# Mutations in a minibinder against Candida glabrata RPC9

The target was DNA-directed RNA polymerase III subunit RPC9 from Candida glabrata.

Target sequence: MKVLETRDAFLSDYEVLQHLSKMERQYHWDDESIAEMSTKKRHMHRKRPYNNPALQRITRDVIDYLKMNKYDVAQEEEEDVKKMSPLCNLNDDKFTELVMRLNQYELFQAEKLQIVNQLPVQMVHLYAIVEECDTRFTQEQIDALLQLVAEYV

Starting binder sequence: GKYKKILNFLKYLLNQLKIIQKKYPKKLTKLRKKLVKEMIQFLKDAIKIVKKFQKKKNKKYKKQFFQLFSQNPSNAIKYIKRFIKKVIK

Predicted structure:
Amino acid sequence: MKVLETRDAFLSDYEVLQHLSKMERQYHWDDESIAEMSTKKRHMHRKRPYNNPALQRITRDVIDYLKMNKYDVAQEEEEDVKKMSPLCNLNDDKFTELVMRLNQYELFQAEKLQIVNQLPVQMVHLYAIVEECDTRFTQEQIDALLQLVAEYV
Amino acid sequence: GKYKKILNFLKYLLNQLKIIQKKYPKKLTKLRKKLVKEMIQFLKDAIKIVKKFQKKKNKKYKKQFFQLFSQNPSNAIKYIKRFIKKVIK
């Protein structure tokens, strides 16, 4: 399932999403900026989009991929099927808080990374991420971890 | 078709977990008994999703069916398969 080599710190999916979103705004590749440029005369004092179509395309593709709901299958769902990843519910303060709370558990860095990326709210999903979860943690700790993650989805 | 193959595989995993509960209760700690119950419920829900889509092909059921192949449900199914092999070994 996963093999993690110790190295430099890896970026979480949330951090990548924030970085790429910031890049889109800085390069004026967002839909609002593009629409404004197409309707305004060139003599206006607006910055032009950075001209790099290949980078622009892959940046948008990665952002769209990260925003997709790919984590849970909802059972007995209403008509409003969640279209967006729970990562979209995070902001910098919530992400920092989540990481700080996860740090209070004896989890490997790779496991913490997968938890913040996958946001598991079910026992089977947490067990798929955390090696030997039932020997490393008590039932109370496992329930607390699931409840902790649930606060951020 | 292809939906039958997936359905048969999920039913196989479900049956194996039920066998573990019945024939191998001594290999299950308290936490593993709870885990097996949750795995069973997860598989029952997945089977229900496949059956609903097989019966009625609408947008809602199609989304639910393809979400079974997304990262978390797919990882859960793989973990269940590994867990069964460990216990029955």
């Amino acid at each position: 399932m996963k093999v993690l080599e110790t190295r430099d710190a890896f970026l979480s999916d949330y951090e990548v999403l924030q970085h790429l979103s910031k890049m889109e705004r800085q390069y004026h590749w967002d839909d609002e900026s593009i629409a404004e440029m197409s309707t305004k005369k060139r003599h206006m004092h607006r910055k032009r989009p950075y001209n790099n179509p290949a980078l622009q395309r892959i940046t948008r593709d990665v952002i769209d991929y990260l925003k997709m709901n790919k984590y849970d299958v909802a059972q007995e769902e209403e008509e409003d099927v969640k279209k967006m990843s729970p990562l979209c519910n995070l902001n910098d303060d919530k992400f920092t808080e989540l990481v700080m709370r996860l740090n209070q558990y004896e989890l490997f860095q790779a496991e913490k990374l997968q938890i913040v990326n996958q946001l598991p709210v079910q026992m089977v999903h947490l067990y798929a991420i955390v090696e030997e979860c039932d020997t490393r943690f008590t039932q109370e700790q496992i329930d607390a971890l699931l409840q902790l993650v649930a606060e951020y989805v | 078709g292809k939906y039958k193959k997936i359905l048969n595989f999920l039913k196989y995993l479900l049956n194996q977990l039920k066998i573990i509960q019945k024939k191998y209760p001594k290999k299950l700690t308290k936490l593993r008994k709870k885990l097996v119950k949750e795995m069973i419920q997860f598989l029952k829900d997945a089977i229900k999703i496949v059956k609903k889509f097989q019966k009625k092909k609408n947008k809602k059921y199609k989304k639910q069916f393809f979400q079974l192949f997304s990262q978390n449900p797919s990882n859960a199914i793989k973990y269940i398969k590994r867990f069964i092999k460990k216990v029955i070994k």

All structures and binding outcomes were computational predictions, and none was measured.

## Trial 1: leucine 68 to asparagine

The predicted effect of leucine 68 to asparagine was a decrease in binding. Leu68, in binder helix 3, had packed against target Val73, and the variant could not be placed reliably. A polar amide may be a poor partner for valine. The starting sequence remained the working design.

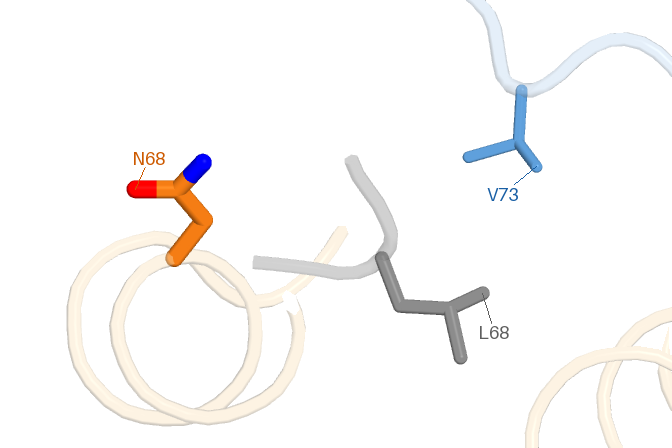
Leucine 68 to asparagine near target Val73, overlaid on the earlier pose, with the old side chain gray, the new one orange and target residues blue. Each close-up shows one of several predicted models, with close polar atoms joined by dashes; the discussion ignores those that don't recur across predictions.

## Trial 2: lysine 30 to histidine, serine 70 to glutamine, proline 73 to tyrosine

According to the prediction, these mutations made the binder worse at holding the target. Binder Ser70 had hydrogen-bonded to the backbone of target Lys70, binder Pro73 had rested on target Val73, and Lys30 in helix 2 had grazed target Gln139. With no dependable pose, the cause was unresolved, and the set was dropped.

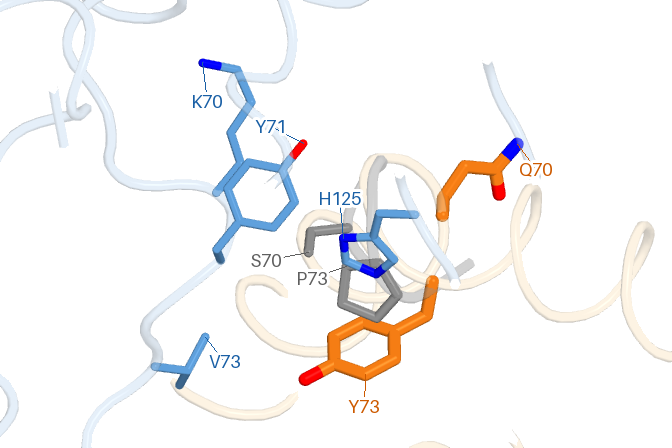
Proline 73 to tyrosine and serine 70 to glutamine, with target Lys70, Tyr71, Val73 and His125.

## Trial 3: asparagine 72 to proline, tyrosine 79 to phenylalanine

This pair seemed to leave predicted affinity lower and was not kept. Binder Asn72 had hydrogen-bonded to target His125 and the Gln118 backbone, while binder Tyr79 had packed on target Tyr127 and Ala128. Proline cannot donate hydrogen bonds, but the pose was too uncertain to implicate either mutation.

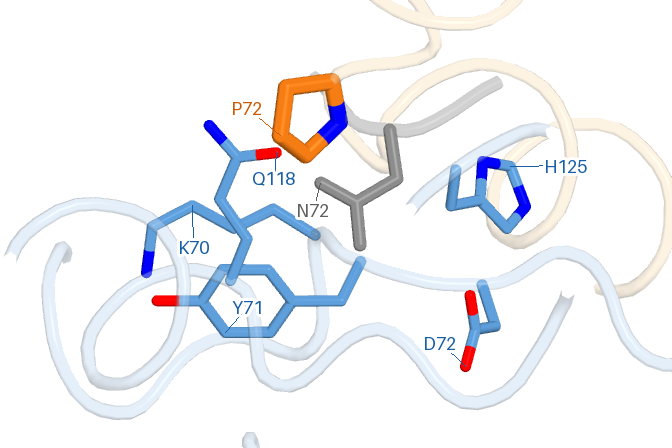
Asparagine 72 to proline, overlaid on the earlier pose, near target Tyr71, Gln118 and His125.

## Trial 4: leucine 68 to tyrosine, serine 70 to glycine, asparagine 72 to glutamate

The computed change in binding for these mutations was a decrease. They altered the helix 3 residues facing target Val73, Lys70 and Gln118, respectively, removing a hydroxyl at position 70 and adding a charge at 72. No convincing complex emerged to separate their effects, and the working design stood.

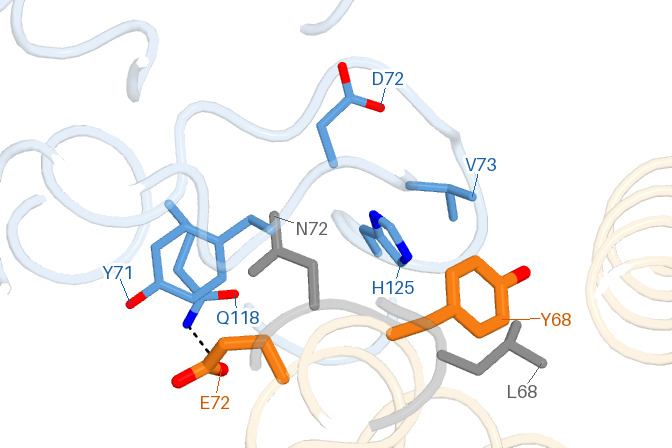
Asparagine 72 to glutamate and leucine 68 to tyrosine, with target Tyr71, Val73, Gln118 and His125.

## Trial 5: isoleucine 80 to phenylalanine

The prediction indicated that isoleucine 80 to phenylalanine made the binder worse at holding the target. Ile80, in helix 3, had packed against target Val124. A rigid ring may have fitted poorly there, although no reliable pose was available to show this. Isoleucine was retained.

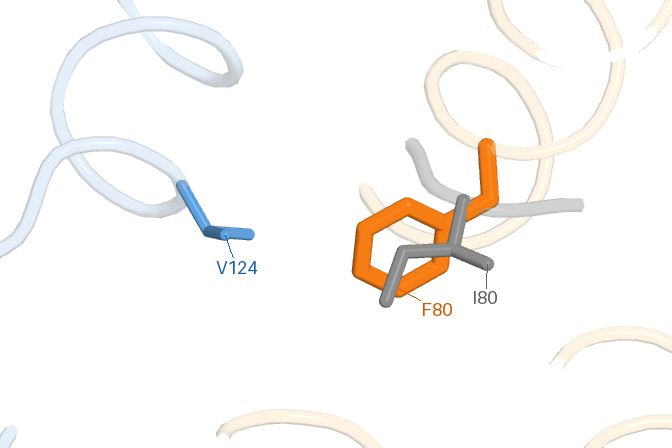
Isoleucine 80 to phenylalanine beside target Val124.

## Trial 6: methionine 39 to tyrosine, alanine 76 to glycine

These mutations appeared to lower predicted affinity and were discarded. Binder Met39 and Ala76 had both lightly touched target Val124, with Ala76 also near His125. Tyrosine adds bulk and glycine tends to destabilize helices, so either could have contributed. The variant's placement was uncertain.

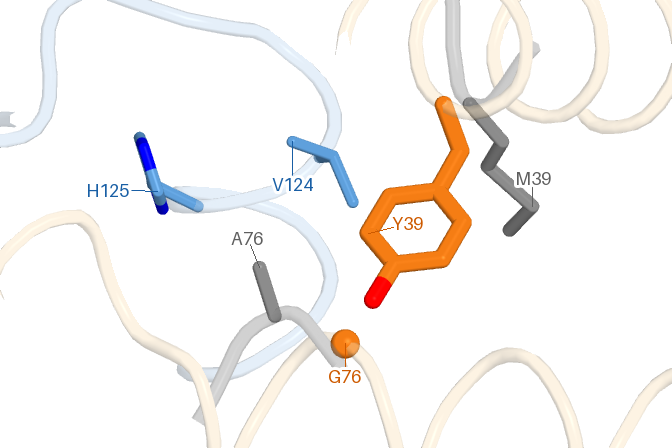
Alanine 76 to glycine and methionine 39 to tyrosine, overlaid on the earlier pose, with target Val124 and His125.

## Trial 7: lysine 30 to leucine, serine 70 to tyrosine, alanine 76 to glutamine

Predicted binding decreased with this set, which was not kept. Binder Ser70's hydrogen bond was the main contact at stake, since Lys30 and Ala76 had only brushed the target. Polar glutamine may also have been ill-suited beside target Val124, but no trustworthy pose resulted.

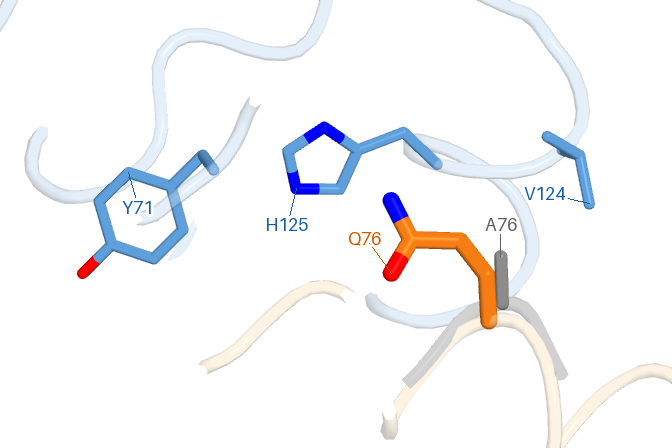
Alanine 76 to glutamine, with target Tyr71, Val124 and His125.

## Trial 8: leucine 31 to alanine, arginine 32 to methionine, aspartate 45 to glutamine

According to the prediction, these helix 2 mutations made the binder no better or worse at holding the target. Ala31 gave up leucine's packing on target Asp134, Gln139 and Ile142, and Met32 lost arginine's salt bridge to Asp134. Meanwhile, binder Gln45 packed on target Gln75, and binder Glu38 and Met39 gained contacts with target Val124. Gains may have offset losses, and the working design was unchanged.

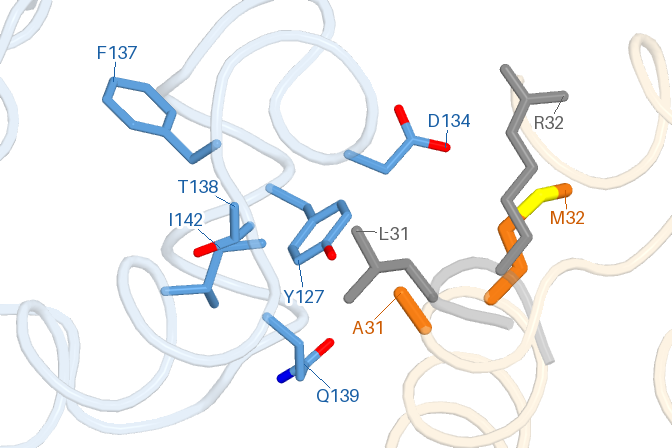
Leucine 31 to alanine and arginine 32 to methionine, with target Asp134, Gln139 and Ile142.

## Trial 9: leucine 31 to methionine

It would seem that leucine 31 to methionine left predicted affinity much higher. Methionine still packed on target Asp134 and Gln139, but reached Thr138 in place of Ile142. Its flexible, unbranched chain may have followed this largely polar surface better, though the modest contact change did not fully explain so large a gain. This variant became the working design.

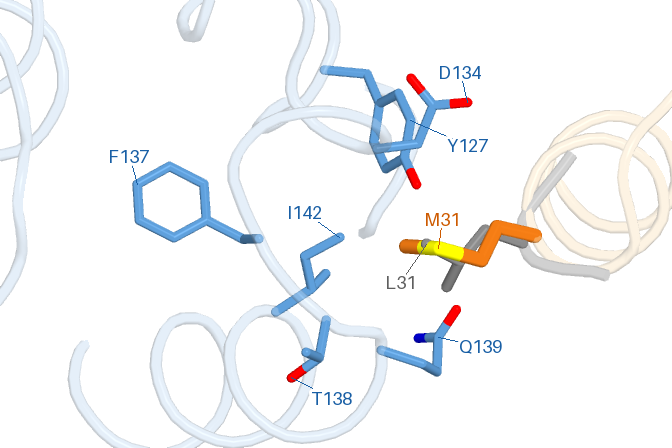
Leucine 31 to methionine, with target Asp134, Thr138, Gln139 and Ile142.

## Trial 10: asparagine 75 to glutamine, tyrosine 79 to phenylalanine

The predicted change in binding for this pair was an increase. Binder Gln75 hydrogen-bonded to target Gln118, which the shorter asparagine had only grazed. Binder Phe79 preserved the packing on target Tyr127 and Ala128, suggesting that the hydroxyl was dispensable. Elsewhere, binder Met39 settled against target Val124, while binder Lys63 approached the like-charged target Lys83. Both mutations were carried forward, their separate contributions unknown.

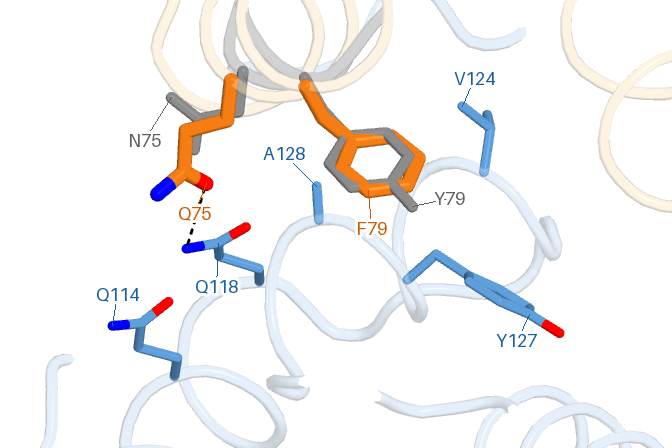
Tyrosine 79 to phenylalanine and asparagine 75 to glutamine, with target Gln118, Tyr127 and Ala128.

## Trial 11: leucine 68 to phenylalanine

In the prediction, leucine 68 to phenylalanine made the binder much worse at holding the target. Neither side chain made a persistent target contact in this background, but the pose moved. Binder Gln71 and Asn72 lost interactions with target Gln118, and binder Phe42 left target Val124 as Leu35 reached it. The harm was probably indirect, and the mutation was rejected.

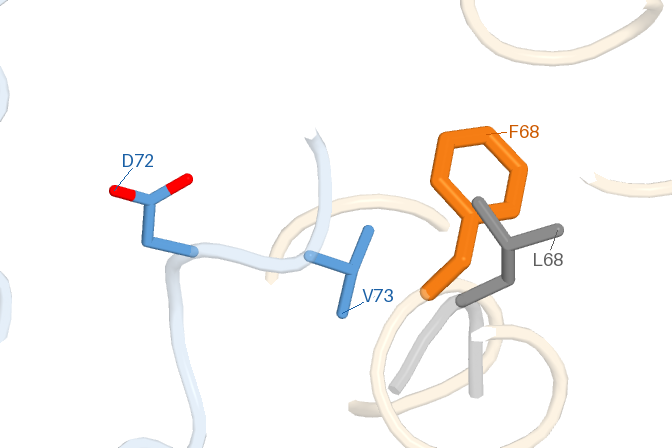
Leucine 68 to phenylalanine near target Asp72 and Val73.

## Trial 12: arginine 32 to lysine, leucine 68 to phenylalanine, asparagine 72 to proline

These mutations seemed to leave predicted affinity far lower and were dropped. Binder Arg32 had formed a salt bridge with target Asp134, and binder Asn72 had bonded to the target Gln118 backbone. No reliable pose was obtained. Phe68 alone had already been damaging in this background, so the other mutations could not be judged.

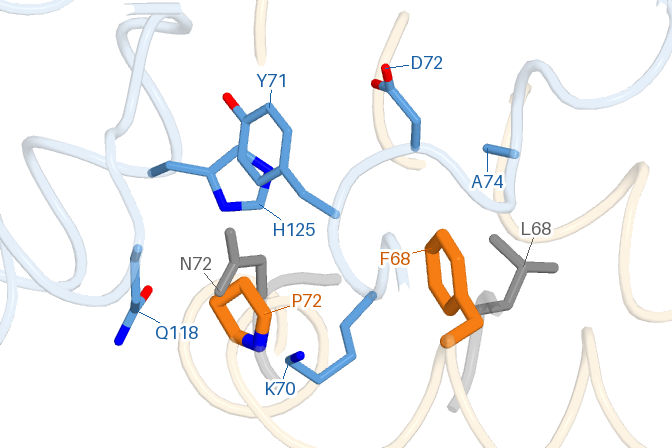
Asparagine 72 to proline and leucine 68 to phenylalanine, with target Lys70, Tyr71, Asp72 and Gln118.

## Trial 13: lysine 60 to arginine, glutamine 67 to threonine

The computed effect of this helix 3 pair was a large decrease in binding. Binder Lys60 had made no lasting contact, and Gln67 had only skimmed target Asn69. These contacts did not explain the loss, and the variant's pose was unreliable. Neither mutation was kept.

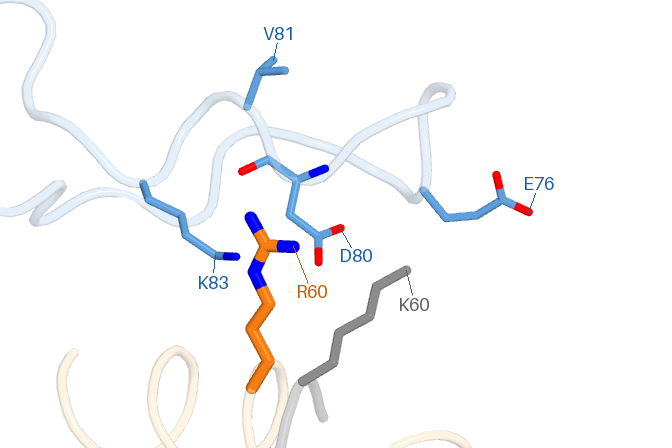
Lysine 60 to arginine, overlaid on the earlier pose, near target Glu76, Asp80 and Lys83.

## Trial 14: alanine 46 to lysine, leucine 68 to phenylalanine, proline 73 to asparagine

According to the prediction, these mutations made the binder better at holding the target. Lys46 in helix 2 formed a salt bridge with target Asp72, where alanine had made no stable contact. Binder Asn73 replaced proline's packing on target Tyr71 with a hydrogen bond to its backbone, and Phe68 lightly touched the same loop.

Binder Phe53 and Gln75 gained contacts with target Ala74 and Ala128, respectively, although binder Gln71 and Asn72 lost interactions with target Gln118. The new polar anchors may have allowed Phe68 to be accommodated. All three mutations entered the working design.

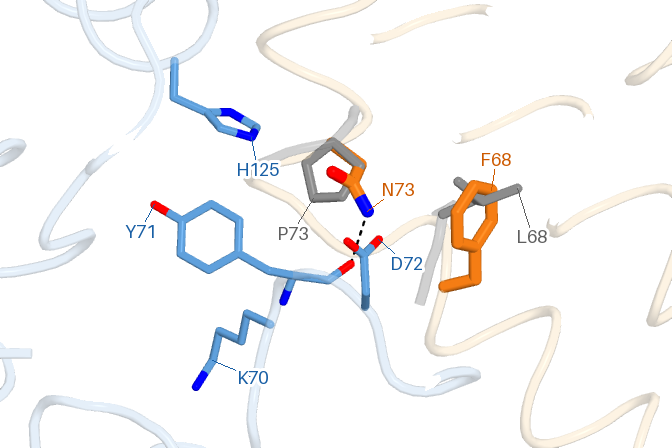
Proline 73 to asparagine and leucine 68 to phenylalanine, with target Lys70, Tyr71 and Asp72.

## Trial 15: tyrosine 61 to phenylalanine, glutamine 71 to alanine, phenylalanine 79 to glutamine

This set appeared to leave predicted affinity much lower and was discarded. Binder Tyr61 and Gln71 had only brushed target Glu77 and Tyr65, respectively, whereas Phe79 had packed on target Tyr127 and Ala128. Losing that ring was a plausible cause, but it was not tested alone and the pose was uncertain.

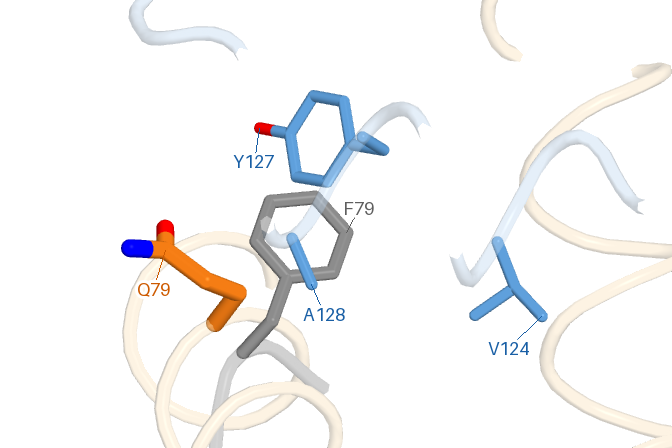
Phenylalanine 79 to glutamine, with target Val124, Tyr127 and Ala128.

## Trial 16: glutamine 71 to glycine, asparagine 72 to proline, alanine 76 to valine

Predicted binding increased with these mutations. Binder Val76 packed on target Val124, His125 and Ala128, apparently filling space that alanine had left open. Binder Pro72 gave up a hydrogen bond to target Tyr71 but packed on target Lys70 and Gln118, while Gly71 made no persistent contact. Asn72's bond to the Gln118 backbone was already gone, which may have made proline easier to accept.

In helix 2, Glu38 gained hydrogen bonds to the backbone of target Met123 and Val124, while Met31, Lys34 and Phe42 each shed some packing. The mutations were kept together, with none individually credited.

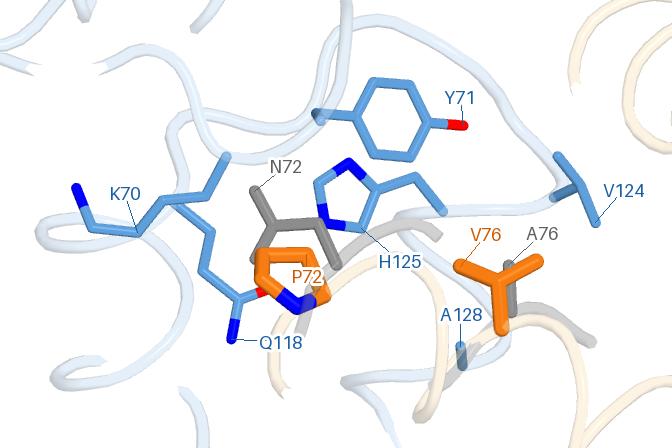
Asparagine 72 to proline and alanine 76 to valine, with target Lys70, Gln118, Val124, His125 and Ala128.

## Final design and the target's preferences

The best design combined the mutations from trials 9, 10, 14 and 16. It had a confidently modelled interface and was predicted to bind far better than the start.

Final binder sequence: GKYKKILNFLKYLLNQLKIIQKKYPKKLTKMRKKLVKEMIQFLKDKIKIVKKFQKKKNKKYKKQFFQFFSGPNSQVIKFIKRFIKKVIK

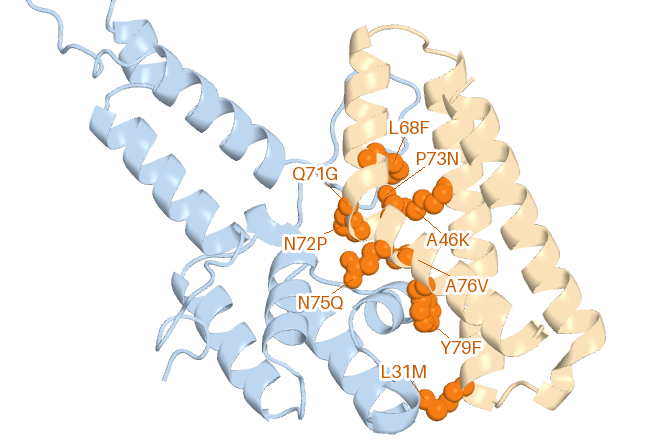
The final complex, with the target pale blue, the binder pale orange and side chains that differ from the start as orange spheres.

The predictions favored nonpolar packing across target Met123 to Ala128, supplied by binder Leu35, Phe42, Val76 and an aromatic ring at position 79. Binder Glu38 and Gln75 bordered this patch with hydrogen bonds, the latter reaching target Gln114 and Gln118. Near target Asp134, flexible methionine at binder position 31 gave the only isolated gain, alongside the salt bridge from Arg32.

Along target Lys70 to Val73, the predictions favored backbone hydrogen bonds from binder Lys46 and Asn73, with packing from Ile49, Phe68 and Pro72. In the final model, binder Lys60 and Tyr61 also made polar contacts with target Asp80, and binder Gln67 packed on target Tyr65 and Met68.

The predictions argued against binder Asn68 and Phe80 and, less certainly, against replacing Ser70 or placing glycine or glutamine at 76 or glutamine at 79. Phe68 and Pro72 were favored only in particular combinations and should not be assumed to help alone.